Designing a nanobody against OLC1v1023494C1

A phenylalanine in a loop just beyond a helix was the most distinctive residue of this site on OLC1v1023494C1, a protein from Oldenlandia corymbosa var. corymbosa. The binder was a 116-residue nanobody.

Target sequence: MRQKVVIKVVSMSDHKTRKKALKTVVSCFGVDSIALQGESKDKIEVIGEGMDAVTITKSLRKNVGHAEIVNLGPVD

Starting nanobody: QVQLQESGGGLVQAGGSLRLSCAASGNIDSIVNMGWYRQAPGKEREFVAGINPVGTKYADSVKGRFTISRDNAKNTVYLQMNSLKPEDTAVYYCAAASVEDYRAYWGQGTQVTVSS

All structures and verdicts here came from computed predictions, with no affinity ever measured. Residues are numbered sequentially along each chain, without an antibody numbering scheme.

That phenylalanine, target Phe29, followed a helix bearing Leu22, Lys23, Val26 and Ser27. In the starting model, the binder's CDR2 loop lay against Phe29, CDR1 met the end of the helix, and CDR3 covered its face and reached target Asp32. Framework Arg45 formed salt bridges with target Asp32 and Glu49. Each mutant was built on and compared with the best design so far, called the incumbent.

1. G50S added a small polar side chain to CDR2 at binder Gly50, which only grazed target Phe29. The resulting nanobody was predicted to be a looser binder than the starting design, which stayed the incumbent. The mutant could not be placed reliably on the target, so the serine's contacts were unknown. There may have been too little room for a side chain beside the ring.

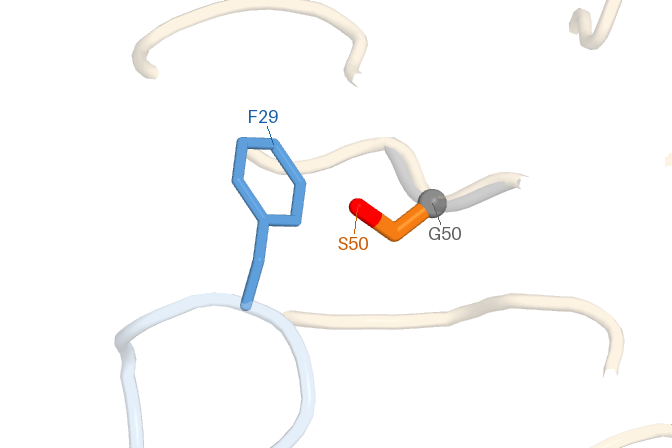
G50S beside target Phe29, with the mutant laid onto the earlier pose, the old residue in gray, the new in orange and the target in blue. Only one of the repeated predictions is pictured each time, with dashes for its possible hydrogen bonds; only those that persist from model to model count as bonds in the text.

2. G55N replaced another CDR2 glycine in faint contact with target Phe29. For this mutant, binding was expected to be stronger than the incumbent's, and the mutation was carried forward. Asn55 touched the ring just as lightly, so contacts did not explain the gain. Giving up a flexible glycine may have steadied the loop.

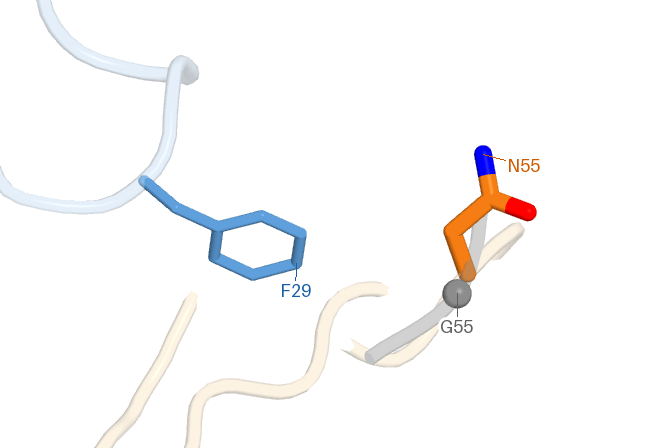
G55N shown with target Phe29.

3. I51T put a smaller, more polar residue in place of CDR2 Ile51, which brushed target Phe29. The mutation compromised predicted affinity and was dropped. Thr51 kept the same marginal contact, leaving no visible cause at the interface. This position usually faces into a nanobody's own fold, so threonine perhaps supported the loop less well.

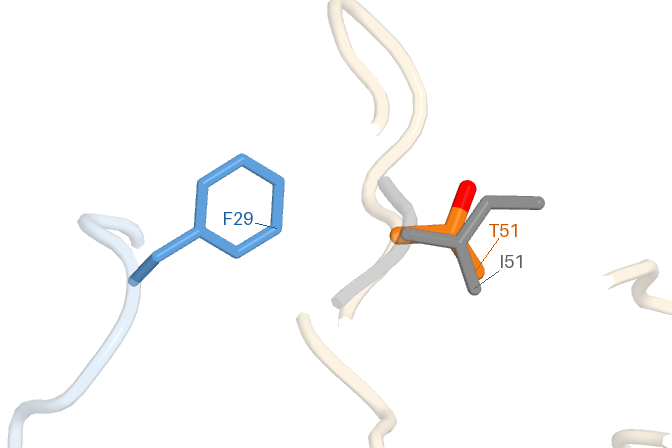
I51T shown with target Phe29.

4. Y102A removed the aromatic ring of CDR3 Tyr102, which rested against target Leu22 and Lys23. The binder with this mutation was modelled as a far weaker hit than the incumbent, and tyrosine stayed. No dependable complex emerged. Alanine was probably too short to cover the nonpolar surface formed by the leucine and the lysine's hydrocarbon stem.

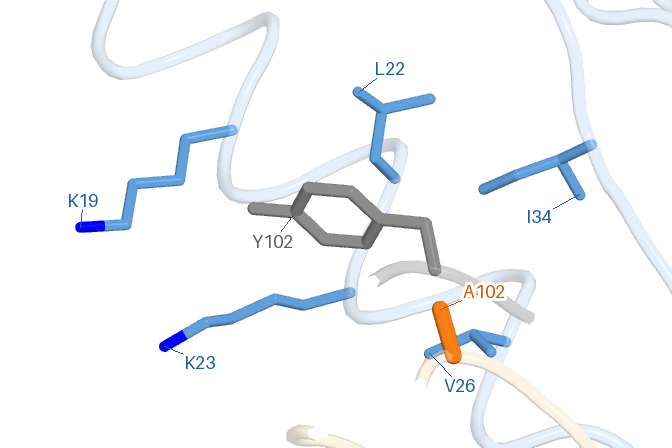
Y102A among target Lys19, Leu22, Lys23, Val26 and Ile34.

5. K57R exchanged one positive side chain for another in CDR2, where Lys57 lay against target Phe29 and hydrogen-bonded to the backbone of target Gly50. On assessment, the mutant was predicted to underperform the incumbent by a wide margin and was discarded. Its position on the target was uncertain. Since charge was conserved, shape was the likelier cause: arginine's broad, flat tip may not have fitted where lysine's compact amine did.

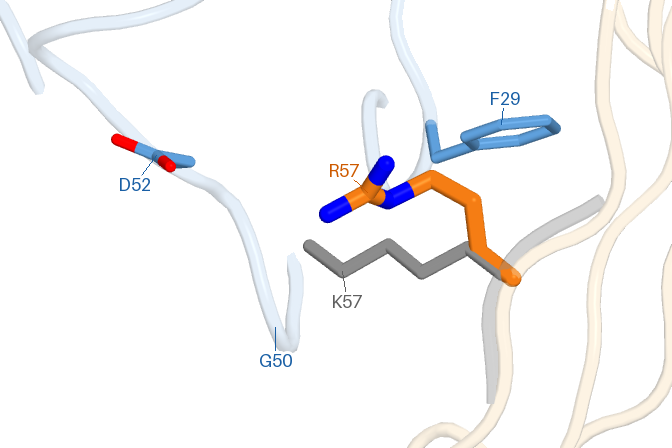
K57R laid onto the earlier pose, with target Phe29, Gly50 and Asp52.

6. Y102K placed a long, positive side chain where the binder's tyrosine covered target Leu22 and Lys23. The result was computed to be a much looser binder than the incumbent and was not kept. No trustworthy binding geometry was found. A flexible chain apparently could not stand in for the flat ring, and nearby target Lys19 and Lys23 may also have repelled it.

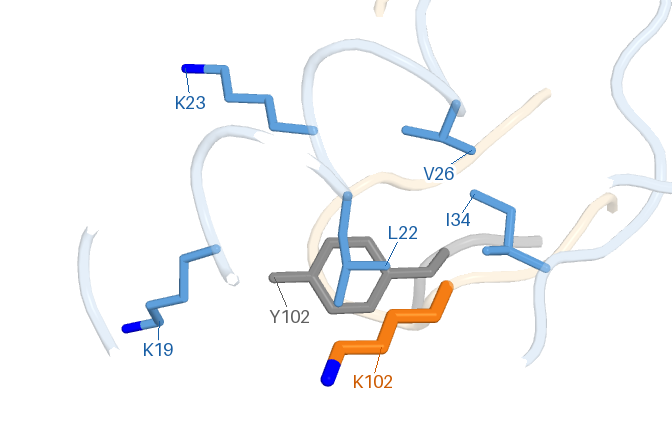
Y102K overlaid on the earlier pose, with target Lys19, Leu22, Lys23, Val26 and Ile34.

7. V99A trimmed CDR3 Val99, which sat against target Lys23 and Val26. Binding was expected to be stronger than the incumbent's, and this mutant took its place. Ala99 kept only the Lys23 contact, but in the framework, Glu44 gained a hydrogen bond to the backbone of target Arg2 and Phe47 settled against target Phe29. Removing valine's branch close to the backbone may have let the whole nanobody seat better.

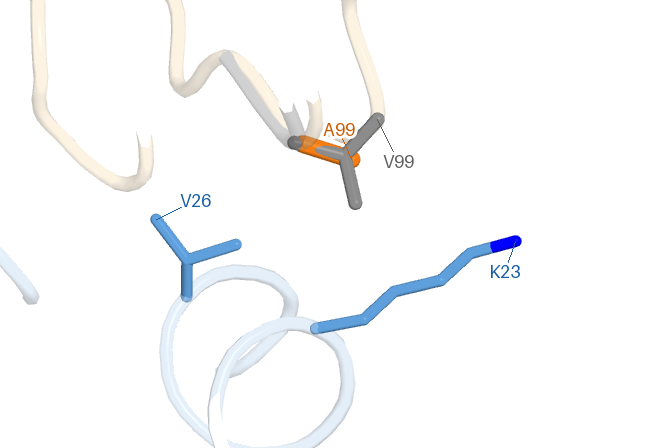
V99A shown with target Lys23 and Val26.

8. R103G removed the side chain of CDR3 Arg103, which only skimmed target Val26 and Asp32. The mutation severely compromised modelled affinity and was rejected. The mutant had no reliable placement, and such light contacts hardly accounted for the loss. Glycine may have loosened the backbone between binder Tyr102 and Ala104, both of which engaged the target, or the positive charge near target Asp32 may have mattered.

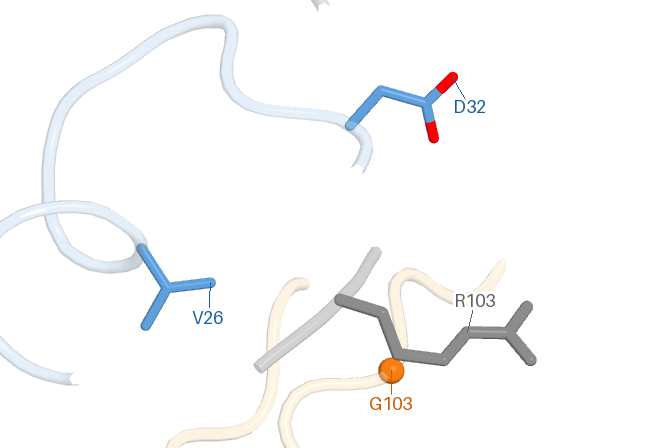
R103G laid onto the earlier pose, with target Val26 and Asp32.

9. I28V/S98N changed CDR1 Ile28, which had no consistent target contact, and CDR3 Ser98, which lightly touched target Val26. The binder with both mutations was a far weaker hit in the prediction, so neither was retained. The modelling gave no convincing complex from which to read contacts. Either mutation might have disturbed a loop's shape, and this mutant could not separate their effects.

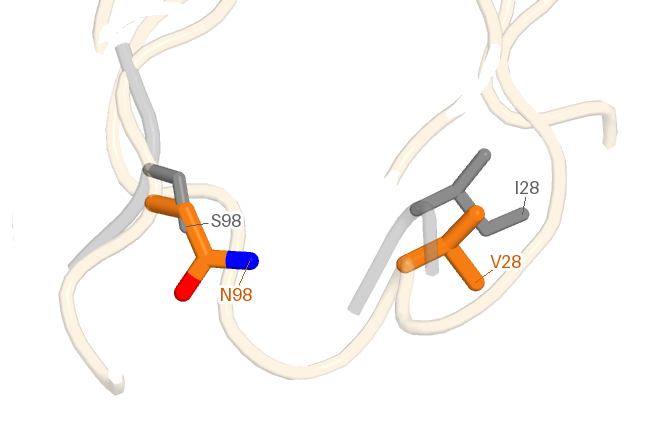
I28V/S98N, with no target residue close enough to be drawn.

10. A97N introduced an amide at CDR3 Ala97, by then only in glancing contact with target Val26. The mutant was predicted to outperform the incumbent and replaced it. Asn97 pressed against target Val26 and hydrogen-bonded to the backbones of both Val26 and Val31. Satisfying these main-chain groups probably supplied the gain, even though binder Arg45 came close to the like charge of target Arg2.

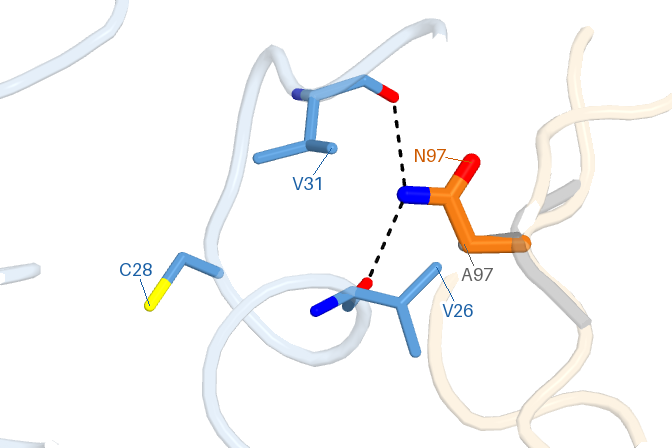
A97N shown with target Val26, Cys28 and Val31.

11. N55S/D101A shortened CDR2 Asn55, which had come to rest on target Phe29, and removed the charge of CDR3 Asp101, which made no lasting target contact. The result was computed to be a tighter binder than the incumbent, and both mutations were carried forward. Ser55 only grazed the ring, Ala101 still had no steady partner, and binder Phe47 lost a contact with target Glu49. These contacts did not explain the gain, and neither mutation could be credited alone.

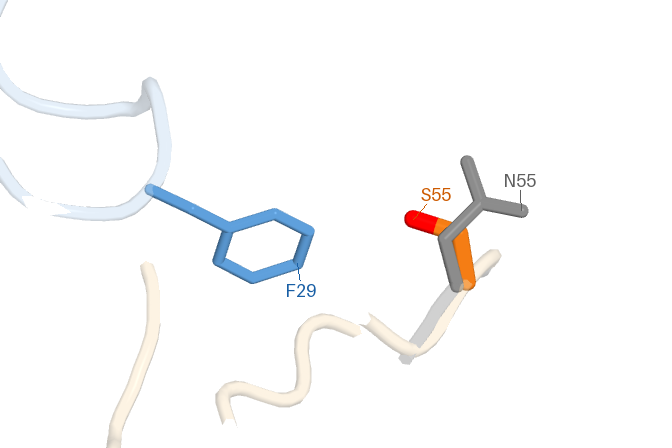
The N55S mutation shown with target Phe29.

12. G50S was tried again on this altered background, where binder Gly50 still just reached target Phe29. Binding was expected to be much weaker than the incumbent's, so glycine remained. Once more the mutant could not be positioned with confidence. Two losses in different backgrounds suggested that this spot needed glycine's small size or its backbone freedom.

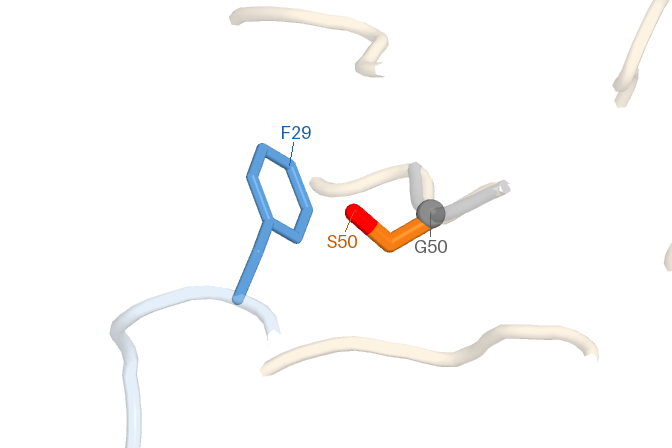
G50S overlaid on the incumbent's pose, with target Phe29.

13. N33L put a nonpolar side chain of similar size at CDR1 Asn33, which hydrogen-bonded to the backbones of target Ser27 and Cys28 and leaned on Phe29. The mutation spared predicted affinity without improving it, and the incumbent stood. Leu33 kept the ring contact but lost the hydrogen bonds, while binder Asn52 lost its own contact with the ring. Burying leucine against an aromatic surface may have offset those losses.

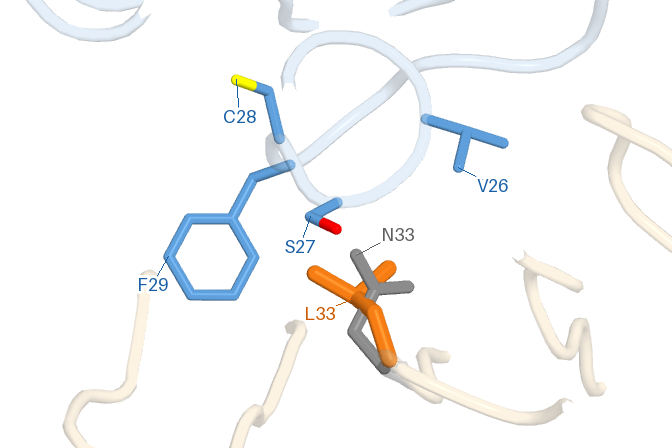
N33L shown with target Val26, Ser27, Cys28 and Phe29.

14. Y102D installed a short acidic side chain in place of the CDR3 ring that lay on target Leu22 and Lys23. This binder was modelled as a far weaker hit than the incumbent and was set aside. It found no credible binding arrangement, despite a charge complementary to the target's lysines. With alanine, lysine and aspartate all faring badly, loss of the ring's broad surface was the simplest shared explanation.

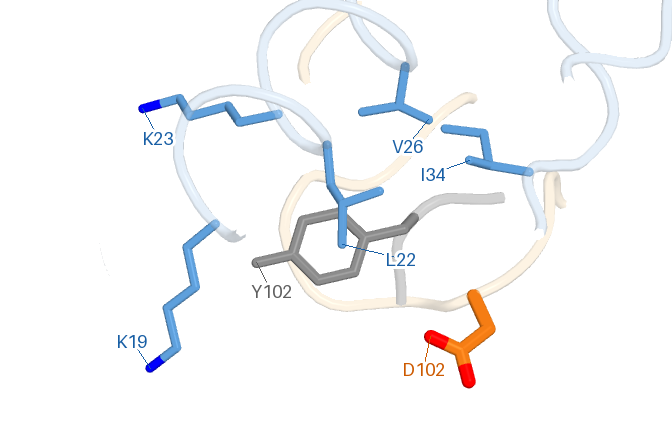
Y102D laid onto the earlier pose, with target Lys19, Leu22, Lys23, Val26 and Ile34.

15. N52Y brought a large aromatic group to CDR2 Asn52, which sat against target Phe29. The mutant was predicted to underperform the incumbent greatly and was discarded. Its placement was too uncertain to show whether the two rings met. Binder Asn33, Phe47 and Lys57 already surrounded the target's ring, so tyrosine probably overfilled the space.

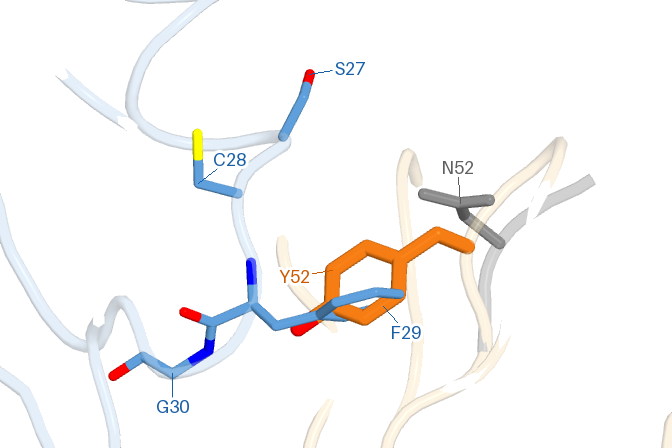
N52Y overlaid on the earlier pose, with target Ser27, Cys28, Phe29 and Gly30.

16. A99K added length and positive charge at CDR3 Ala99, which contacted target Lys23. The result was computed to be about as tight a binder as the incumbent, which was retained. Lys99 lay against Lys23 despite their neighboring like charges, so contact between the stems may have balanced the repulsion. This tolerance suggested that valine's earlier drawback had been its branching more than its size.

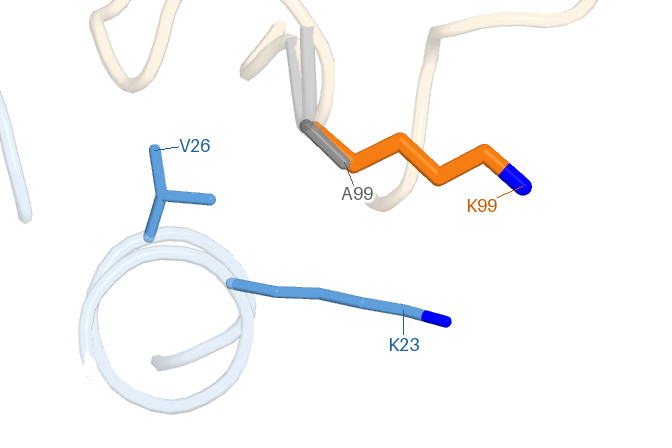
A99K shown with target Lys23 and Val26.

17. N97A restored the original alanine in CDR3, where Asn97 rested on target Val26 and hydrogen-bonded to the backbones of Val26 and Val31. Binding was expected to be weaker than the incumbent's, and asparagine was kept. Ala97 made neither bond and scarcely reached Val26. The reversal supported the inference that the amide's grip on the target's main chain was useful.

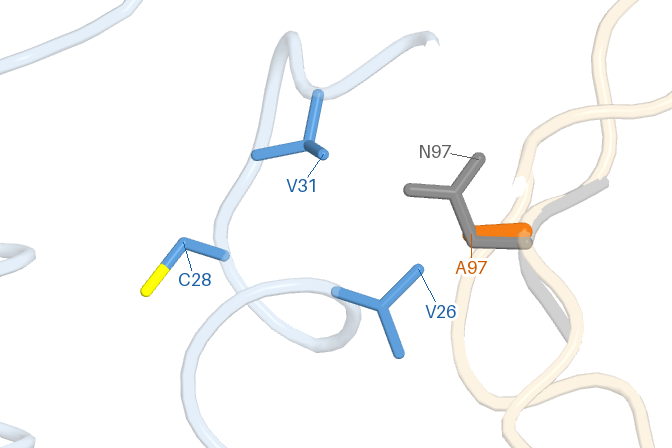
N97A shown with target Val26, Cys28 and Val31.

18. S98M placed a long nonpolar side chain at CDR3 Ser98, which brushed target Val26. The mutation sharply compromised predicted affinity and was dropped. Met98 itself touched Val26 just as faintly, but binder Asn97 lost its hydrogen bond to that residue, Ala99 left target Lys23, and Asn33 left target Phe29. A new bond from binder Asn33 to the Val26 backbone and new contacts from binder Phe47 to target Gly30 and Glu49 did not compensate. Extra bulk probably displaced CDR3, which would also fit the result for I28V/S98N.

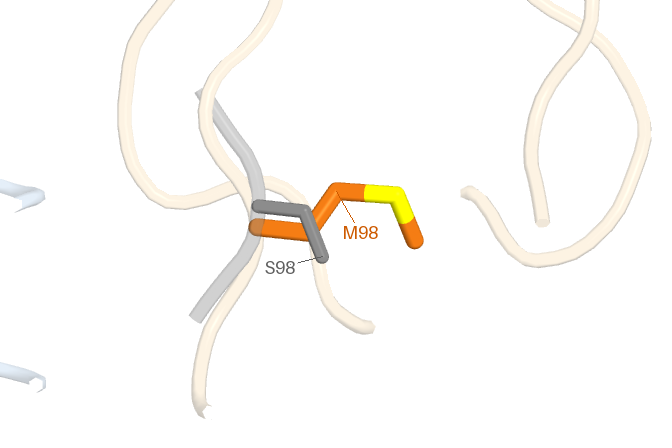
S98M, with no target residue near enough to be drawn.

19. S55K lengthened CDR2 Ser55, which had only slight contact with target Phe29. The binder with this mutation was modelled as a hit comparable to the incumbent, so serine stayed. Lys55 lay more fully against the ring, without apparent benefit. The position seemed to accept polar side chains of quite different lengths.

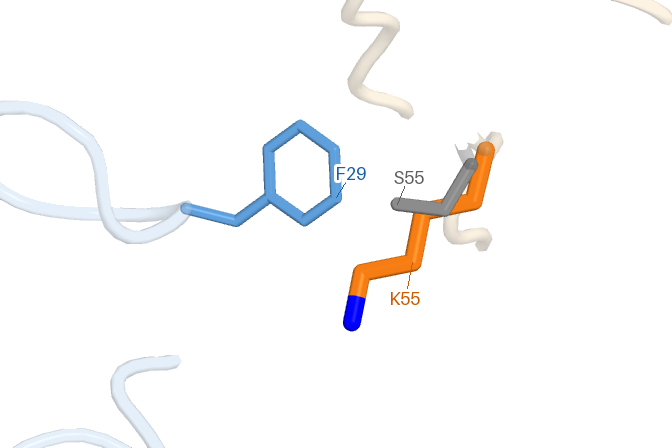
S55K shown with target Phe29.

The best design overall was mutant 11, which differed from the start by G55S/A97N/V99A/D101A. It was predicted to bind far better than the starting nanobody, and its interface was modelled with confidence.

Final nanobody: QVQLQESGGGLVQAGGSLRLSCAASGNIDSIVNMGWYRQAPGKEREFVAGINPVSTKYADSVKGRFTISRDNAKNTVYLQMNSLKPEDTAVYYCAANSAEAYRAYWGQGTQVTVSS

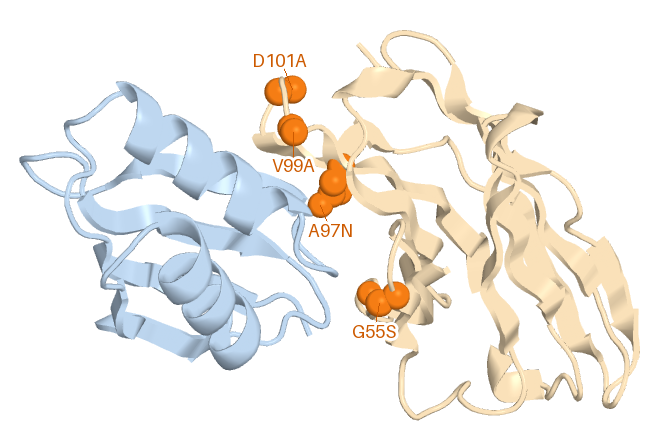
The final complex, with the target in pale blue, the binder in pale orange and the side chains that differ from the start as orange spheres.

The predictions favored a binder that covered the target's helix, enclosed Phe29 without crowding it, and hydrogen-bonded to exposed backbone. In CDR3, that meant tyrosine at 102 against target Leu22 and Lys23, and asparagine at 97 reaching the main chain of target Val26 and Val31. They were best accompanied by a small serine at 98, alanine or lysine at 99, and arginine at 103. Binder Arg45, Ala104 and Trp106 also engaged target Asp32, although no mutant tested them.

Around target Phe29, the predictions favored binder Gly50, Ile51, Asn52 and Lys57, with latitude for asparagine or leucine at 33 and for several polar residues at 55. The changes to avoid were added bulk at binder positions 50, 52 and 98, threonine at 51, arginine at 57, glycine at 103 and loss of the ring at 102.